Nanobody variants against a Lachnospiraceae RelE/ParE family toxin

This site asks a binder to cover hydrophobic side chains while accommodating the charged groups and exposed loop backbone that lie among them. Burying nonpolar surface is generally favorable, but a polar group that loses its water needs a new partner. The target is a type II toxin-antitoxin system RelE/ParE family toxin from Lachnospiraceae, and the binder is a 116-residue nanobody. All structures and effects on binding described here are computed predictions, not measurements.

Target sequence: MMELKYTPKAKEDLQNVKYSILDTCGSEETAAKVLREITKTVRNLAVFPYMGIELVKTTGVLTDYRSLFCRHNYIFCRIEGNCILIIRILNEKQDYMRVLFGIKETEE

Starting nanobody: QLQLVESGGGLVQAGGSMRLSCAASGSSSNYDSGWHRQAPGKQRELVAAILGYGTYYDDSVKGRFTISRDNTKNTVYLQMNSLKVEDTAVYYCARGDLYDPWNYYWGQGTQVTVSS

Modelled complex:
């Protein structure tokens, strides 16, 4: 099994997912459920590190990031030695090309 | 800062081979390395890359092109075999920072022309 680490930004992203659900629904139960599903999906990377979609293949951007999708959020990660680094967790409505790479490509 | 210089382009007959080089000045130890090309009237496209987890090749060049790196010379190569007329383009080398995803560096480009 590989070691899992979250970047400071990815930890902040998880908190923002929680706060966004609380703001929208007012349900701590729903927020907890979504967070548990996201962390379960992340934990599966330790067993199946290559299960994500290679971003280079879907975007044409020079990157070694991979993505997973869970409960309306993209989980971006990269493999570094025997470690899986969780880079960001972004809502599906966010422009991840801009957030991750500073690229304003909204129509491809 | 990182500066990239491509070399090795030129004119080649279809079926021929050519090797492009991309020398970097400055530190390059934490970068993805790639080659892009842009044909007339088309968008720039990634054709080959050395990534943290392995190599990537576009389907149109797979089996014909090989990307490699010499870290002692801070240089990335693109070996192009079995060249086709449709490989004609300006080829650009690039580096993407592994830890700062907004840091991308591009070379000036080198023309590759494949004649039939």
């Amino acid at each position: 099994m590989m070691e899992l680490k979250y970047t400071p930004k990815a930890k902040e992203d998880l908190q923002n997912v929680k706060y966004s659900i609380l703001d929208t629904c007012g349900s701590e139960e729903t927020a907890a459920k979504v967070l548990r599903e996201i962390t379960k999906t992340v934990r599966n990377l330790a067993v199946f590190p290559y299960m994500g979609i290679e971003l280079v293949k879907t975007t044409g951007v020079l990157t070694d990031y991979r993505s997973l999708f869970c409960r309306h959020n993209y989980i971006f990660c990269r493999i570094e030695g025997n470690c899986i680094l969780i880079i960001r967790i972004l809502n599906e409505k966010q422009d991840y090309m801009r957030v991750l790479f500073g690229i304003k490509e909204t129509e491809e | 800062q990182l500066q990239l210089v491509e070399s090795g382009g030129g004119l080649v007959q279809a079926g021929g081979s050519m090797r492009l080089s991309c020398a970097a000045s400055g530190s390059s130890s934490n970068y993805d390395s790639g080659w892009h090309r842009q044909a007339p009237g088309k968008q720039r496209e990634l054709v080959a890359a050395i990534l943290g987890y392995g190599t990537y090749y576009d389907d149109s060049v797979k089996g014909r092109f090989t990307i490699s790196r010499d870290n002692t010379k801070n240089t990335v190569y693109l070996q192009m075999n079995s060249l086709k007329v449709e490989d004609t383009a300006v080829y650009y080398c690039a580096r993407g920072d592994l830890y700062d995803p907004w840091n991308y560096y591009w070379g000036q480009g080198t023309q590759v022309t494949v004649s039939s």

Numbering is sequential along each chain and follows no antibody scheme. Each step makes a substitution in the template, meaning the best design so far.

At the start, the binder's Asp32 in CDR1 and Leu46 in the framework rest against target Leu62. CDR2 lies over target Glu54, Val56, Lys57 and Asp64, while CDR3 reaches target Val61, Leu62, Glu80 and the stretch from Leu100 to Gly102.

In the L98Q variant, the predicted interaction with the target is strengthened. The CDR3 leucine only grazes target Asp64, Tyr65 and Arg78, whereas glutamine lies against Arg78 and hydrogen-bonds to it. Binder Pro101 also gains contact with target Tyr65. An amide probably suits these polar surroundings better than a hydrocarbon does. This variant becomes the template.

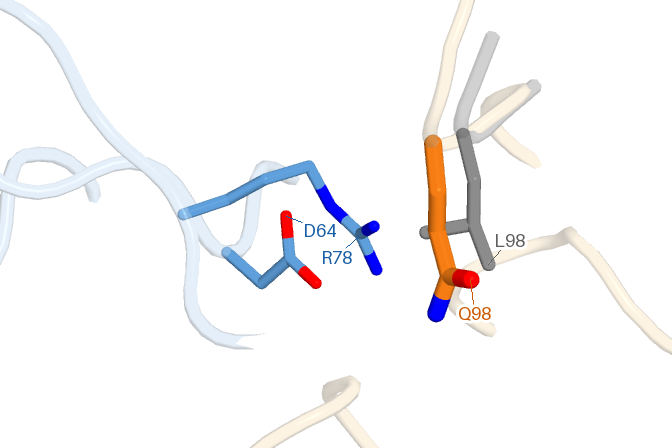
L98Q beside target Asp64 and Arg78, with the old side chain in gray, the new one in orange and target residues in blue. These views use one predicted model apiece and draw its polar contacts as dashes; a bond that most other predictions lack is treated as absent in the text.

Once Y56F is introduced, binding is expected to fall far below that of the template. Binder Tyr56 in CDR2 rests on target Val56 and Lys57, and with phenylalanine the nanobody cannot be placed reliably. Only the hydroxyl is removed, and it has no modelled hydrogen bond to the target, so the contacts do not explain the loss.

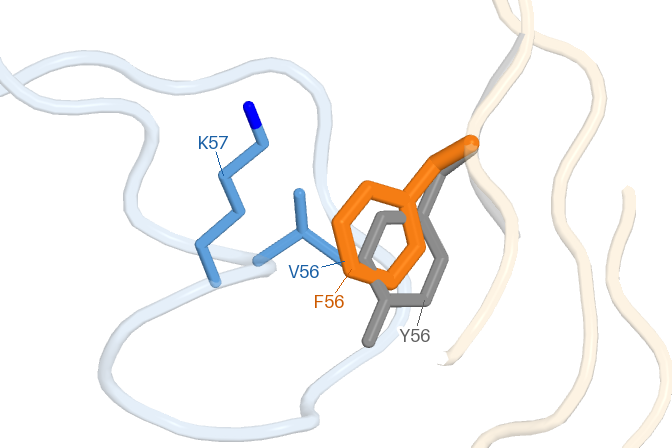
Y56F laid onto the earlier design's pose, with target Val56 and Lys57.

With Y53L in place, the binder is predicted to underperform the template by a wide margin. In the template, Tyr53 of CDR2 hydrogen-bonds to target Glu54 and lies against both Glu54 and Asp64. Leucine offers neither a hydroxyl nor a flat ring, which may be why no dependable complex emerges.

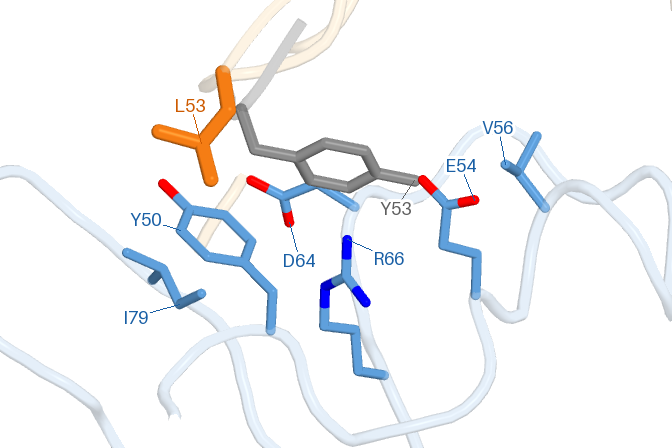
Y53L with target residues including Glu54, Asp64 and Arg66.

Here Y56L sharply lowers predicted binding. Leucine is hydrophobic but cannot reproduce the broad face that tyrosine presents to target Val56 and Lys57, and the binding mode becomes uncertain. Since phenylalanine also fares poorly, loss of the ring cannot be the whole explanation.

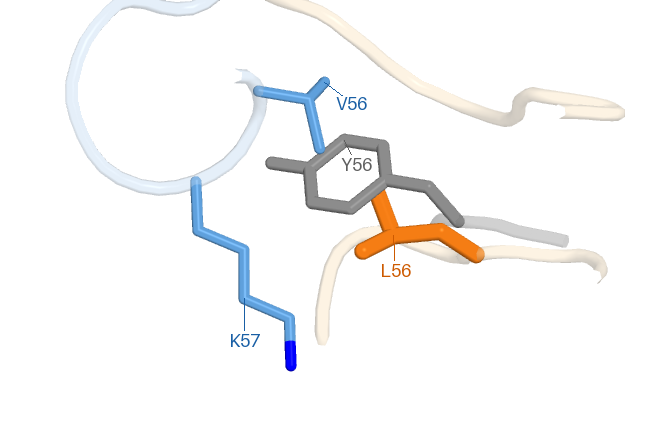
Y56L next to target Val56 and Lys57.

As for Y53T, the binder ends up with much worse predicted binding. Threonine retains a hydroxyl, but probably holds it too near the backbone to reach target Glu54 as tyrosine does. The modelled complex is too uncertain to confirm this.

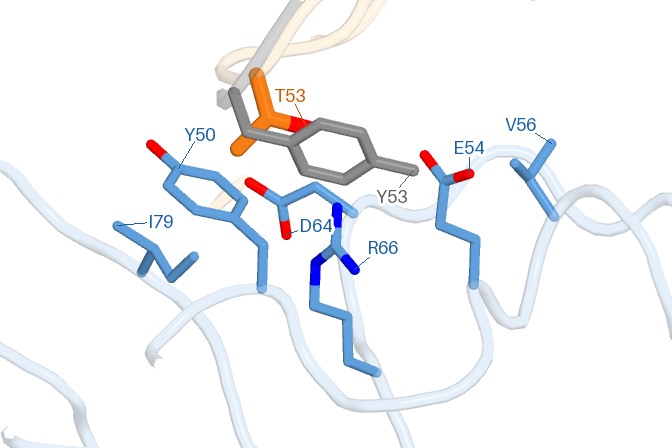
Y53T and the target surface around Glu54, Val56 and Asp64.

In the P101F variant, the modelled interaction is weakened. The CDR3 proline sits against target Tyr65 and Phe101. The new ring keeps the contact with target Phe101 but trades Tyr65 for Val61, and binder Trp102 loses its hydrogen bond to the backbone of target Leu100. Proline's restricted backbone may help position the loop.

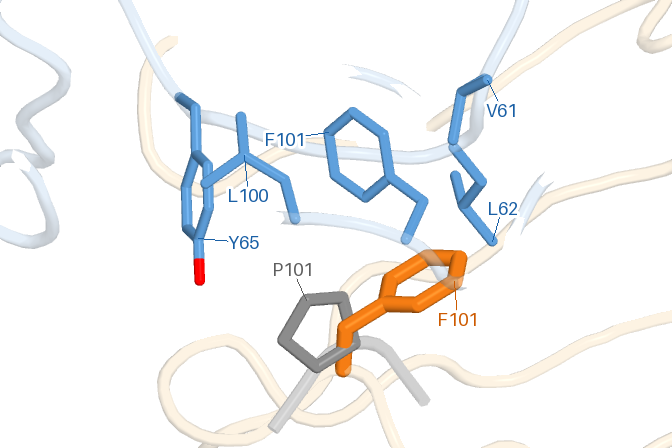
P101F among target Val61, Leu62, Tyr65, Leu100 and Phe101.

Once Y53E is made, binding is expected to decrease greatly relative to the template. The tyrosine that meets target Glu54 and Asp64 gives way to a carboxylate, and no reliable arrangement is found. Repulsion is plausible, although the neutral replacements suggest that losing tyrosine is costly in itself.

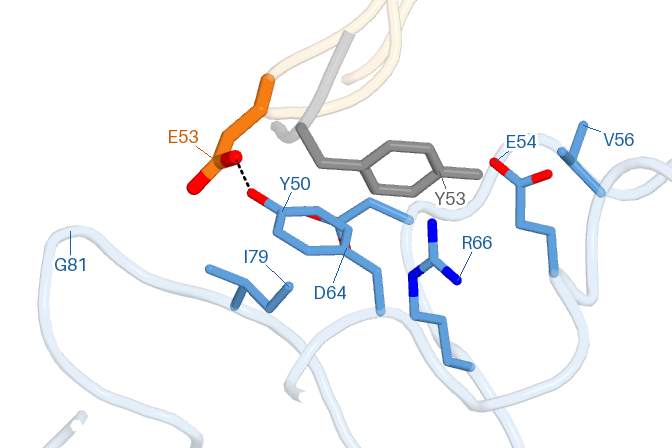
Y53E with target residues including Tyr50, Glu54, Asp64 and Arg66.

With Y53F in place, the binder is predicted to fall well short of the template. Phenylalanine keeps the ring but cannot hydrogen-bond to target Glu54, and the nanobody's placement is again doubtful. This conservative substitution points to the hydroxyl, held at the far end of a ring, as the feature that matters.

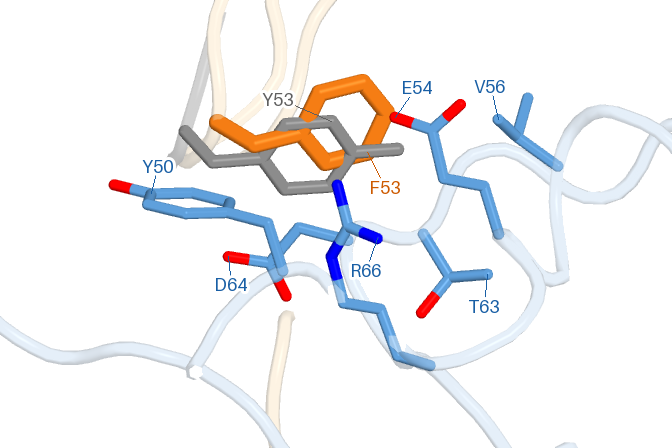
Y53F near target Glu54, Thr63, Asp64 and their neighbors.

Here A49L lowers computed binding steeply. Binder Ala49, at the base of CDR2, only brushes target Leu62, and the leucine variant yields no trustworthy complex. A light contact need not mean spare room, and the larger side chain may crowd the target loop or the binder's own residues.

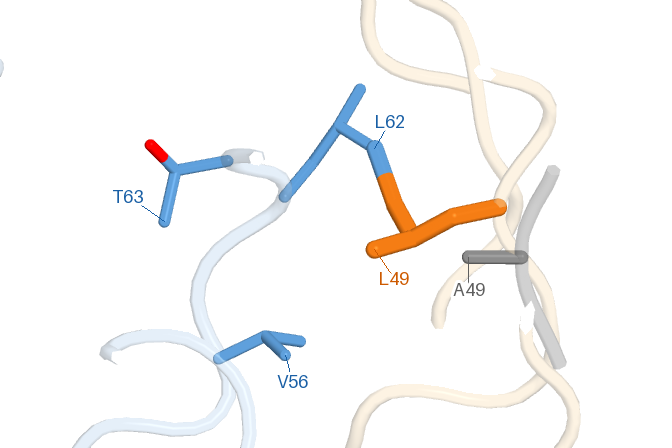
A49L with target Val56, Leu62 and Thr63.

As for W102M, the binder is predicted to end up binding better. The CDR3 tryptophan hydrogen-bonds to the backbone of target Val99 and Leu100 and covers Phe101 and Gly102. Methionine gives up those bonds while still covering the same pair, so the contacts alone do not account for the gain. A slimmer, flexible chain may settle there more easily. The substitution is carried forward.

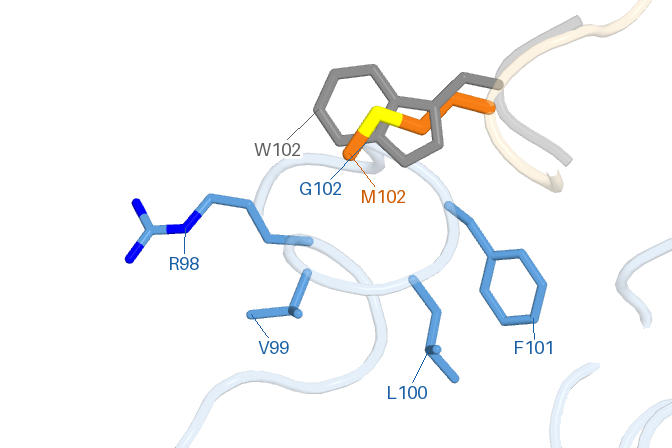
W102M along the target stretch from Arg98 to Gly102.

In the L51H variant, the predicted interaction is severely weakened. Binder Leu51 in CDR2 touches target Val56 and Asp64, whereas histidine leaves the complex poorly defined. A flat, polar imidazole is probably a poor substitute for an aliphatic group against valine.

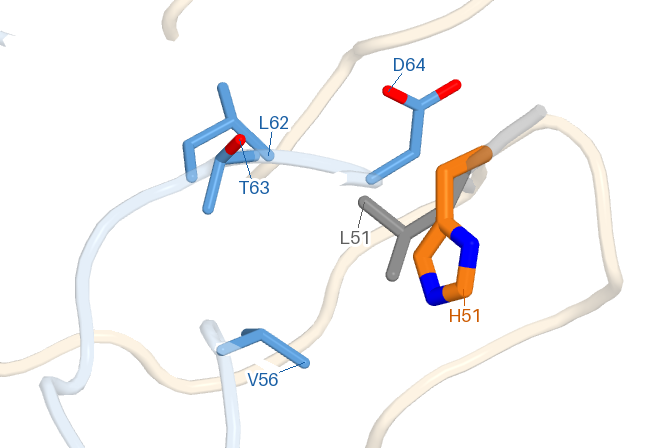
L51H laid onto the earlier design's pose, with target Val56, Leu62, Thr63 and Asp64.

Once G96R is added, binding is expected to increase relative to the template. Glycine at this CDR3 position hardly reaches target Leu62. Arginine hydrogen-bonds to that residue's backbone and lies along target Leu62 and Phe101, while binder Asp32 gains contact with target Thr63. The long side chain seems to fill vacant space and bring a donor to the loop. The template now carries G96R+L98Q+W102M.

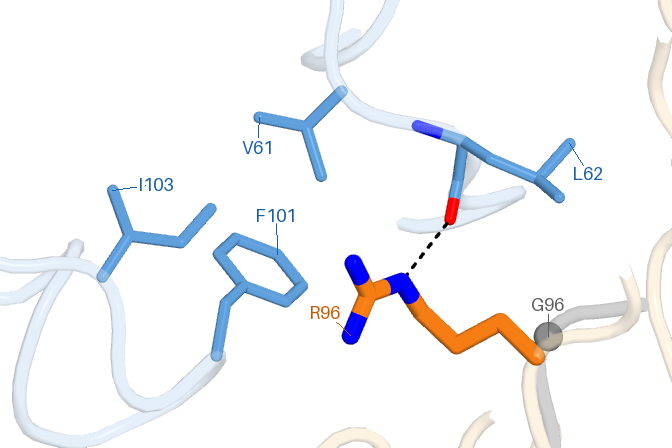
G96R among target Val61, Leu62, Phe101 and Ile103.

With Q98R in place, the binder appears to match the template in predicted binding. Both residues touch target Arg78 and hydrogen-bond through their backbone to target Tyr65. Arginine forms a salt bridge with target Asp64, but loses glutamine's hydrogen bond to Arg78 and puts a like charge beside it. These effects may cancel, and the template keeps glutamine.

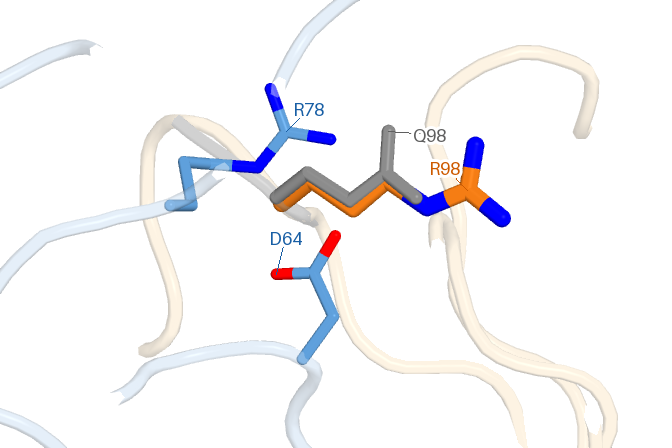
Q98R with target Asp64 and Arg78.

Here M102I keeps modelled binding about steady. Isoleucine stays against target Gly102 but lacks methionine's contact with target Phe101, which suggests some latitude in the shape of this nonpolar side chain. Methionine is retained.

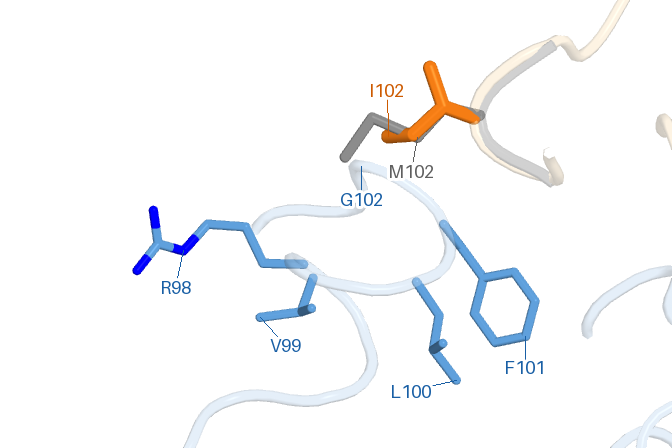
M102I beside target Arg98 through Gly102.

As for P101Y, predicted binding ends up far worse. Proline contacts target Tyr65, Leu100 and Phe101. Tyrosine leaves Leu100 and adds hydrogen bonds to target Thr63 and Asp64. Elsewhere, binder Asp32 parts from target Thr63, binder Tyr99 parts from target Leu85, and the backbone of binder Gln98 loses its bond to target Tyr65. The new bonds apparently cannot repay the wider disturbance.

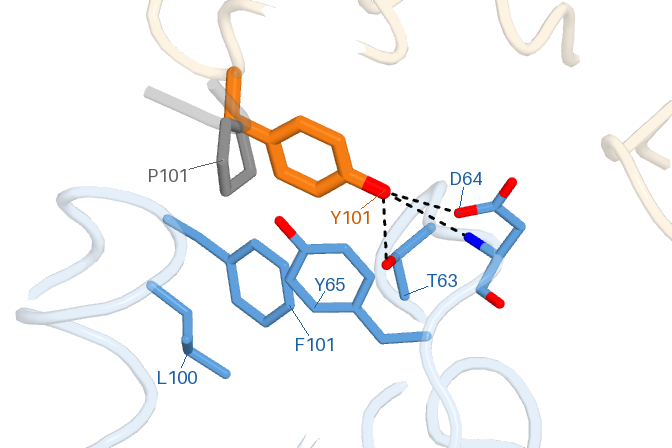
P101Y with target Thr63, Asp64, Tyr65, Leu100 and Phe101.

In the P101K variant, the computed interaction is much weakened. Lysine keeps proline's contacts with target Leu100 and Phe101 and bonds to the backbone of target Val99, but leaves Tyr65. Although binder Tyr104 gains a hydrogen bond to the backbone of target Leu62, binder Gln98 and Tyr99 suffer the same losses as in the previous step. This again suggests that proline organizes CDR3.

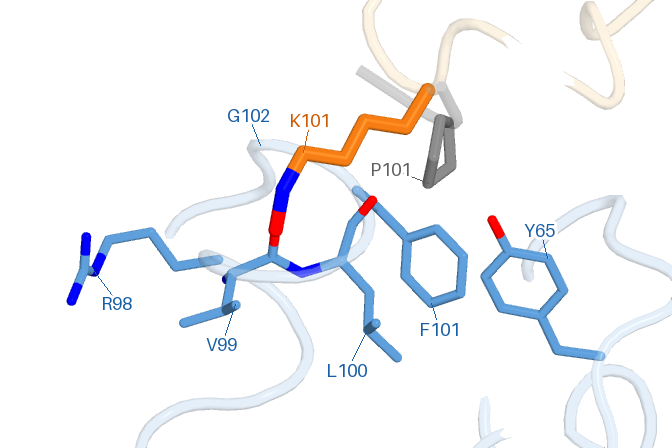
P101K with target Tyr65 and Arg98 through Gly102.

Once Q98E is considered, binding is expected to drop far below the template's. Glutamine's hydrogen bonds to target Tyr65 and Arg78 disappear, and glutamate makes no persistent contact with the target. A salt bridge to Arg78 might seem likely, but repulsion from target Asp64 or the cost of desolvating a carboxylate may outweigh it.

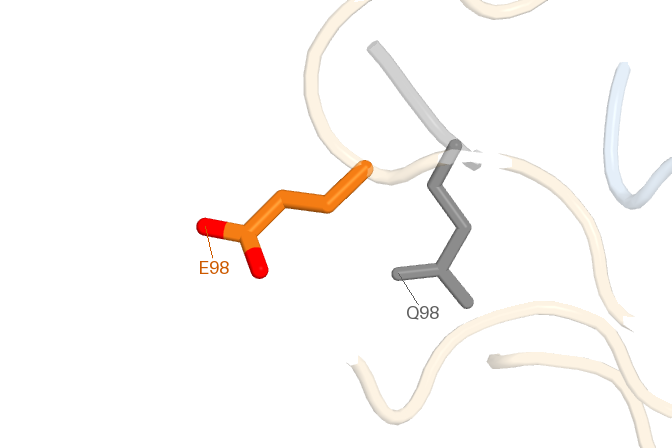
Q98E, with the old binder laid onto the new pose.

The best design of the series is G96R+L98Q+W102M, which has a confidently modelled interface and is predicted to bind far better than the starting nanobody.

Final nanobody: QLQLVESGGGLVQAGGSMRLSCAASGSSSNYDSGWHRQAPGKQRELVAAILGYGTYYDDSVKGRFTISRDNTKNTVYLQMNSLKVEDTAVYYCARRDQYDPMNYYWGQGTQVTVSS

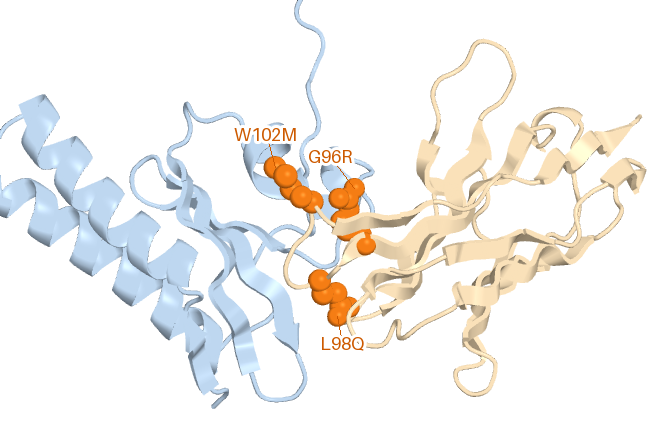
The whole final complex, with the target in pale blue, the binder in pale orange and the side chains that differ from the start as orange spheres.

The predictions favor a binder that surrounds the target loop from Gly60 to Tyr65 and also covers target Phe101. In the binder's CDR3, they favor arginine at 96 to reach the loop backbone, proline at 101, and a medium-sized nonpolar residue such as methionine or isoleucine at 102. Binder position 98 does best with glutamine or arginine, which can hydrogen-bond or pair with target Arg78 or Asp64, respectively. In CDR2, the preference is for tyrosine at both 53 and 56, leucine at 51 and a small residue at 49.

The changes to avoid, on these predictions, are replacing either CDR2 tyrosine even with phenylalanine, adding bulk at binder position 49, placing histidine at 51 or glutamate at 98, and exchanging the proline at 101 for a larger residue whose new contacts come at its neighbors' expense.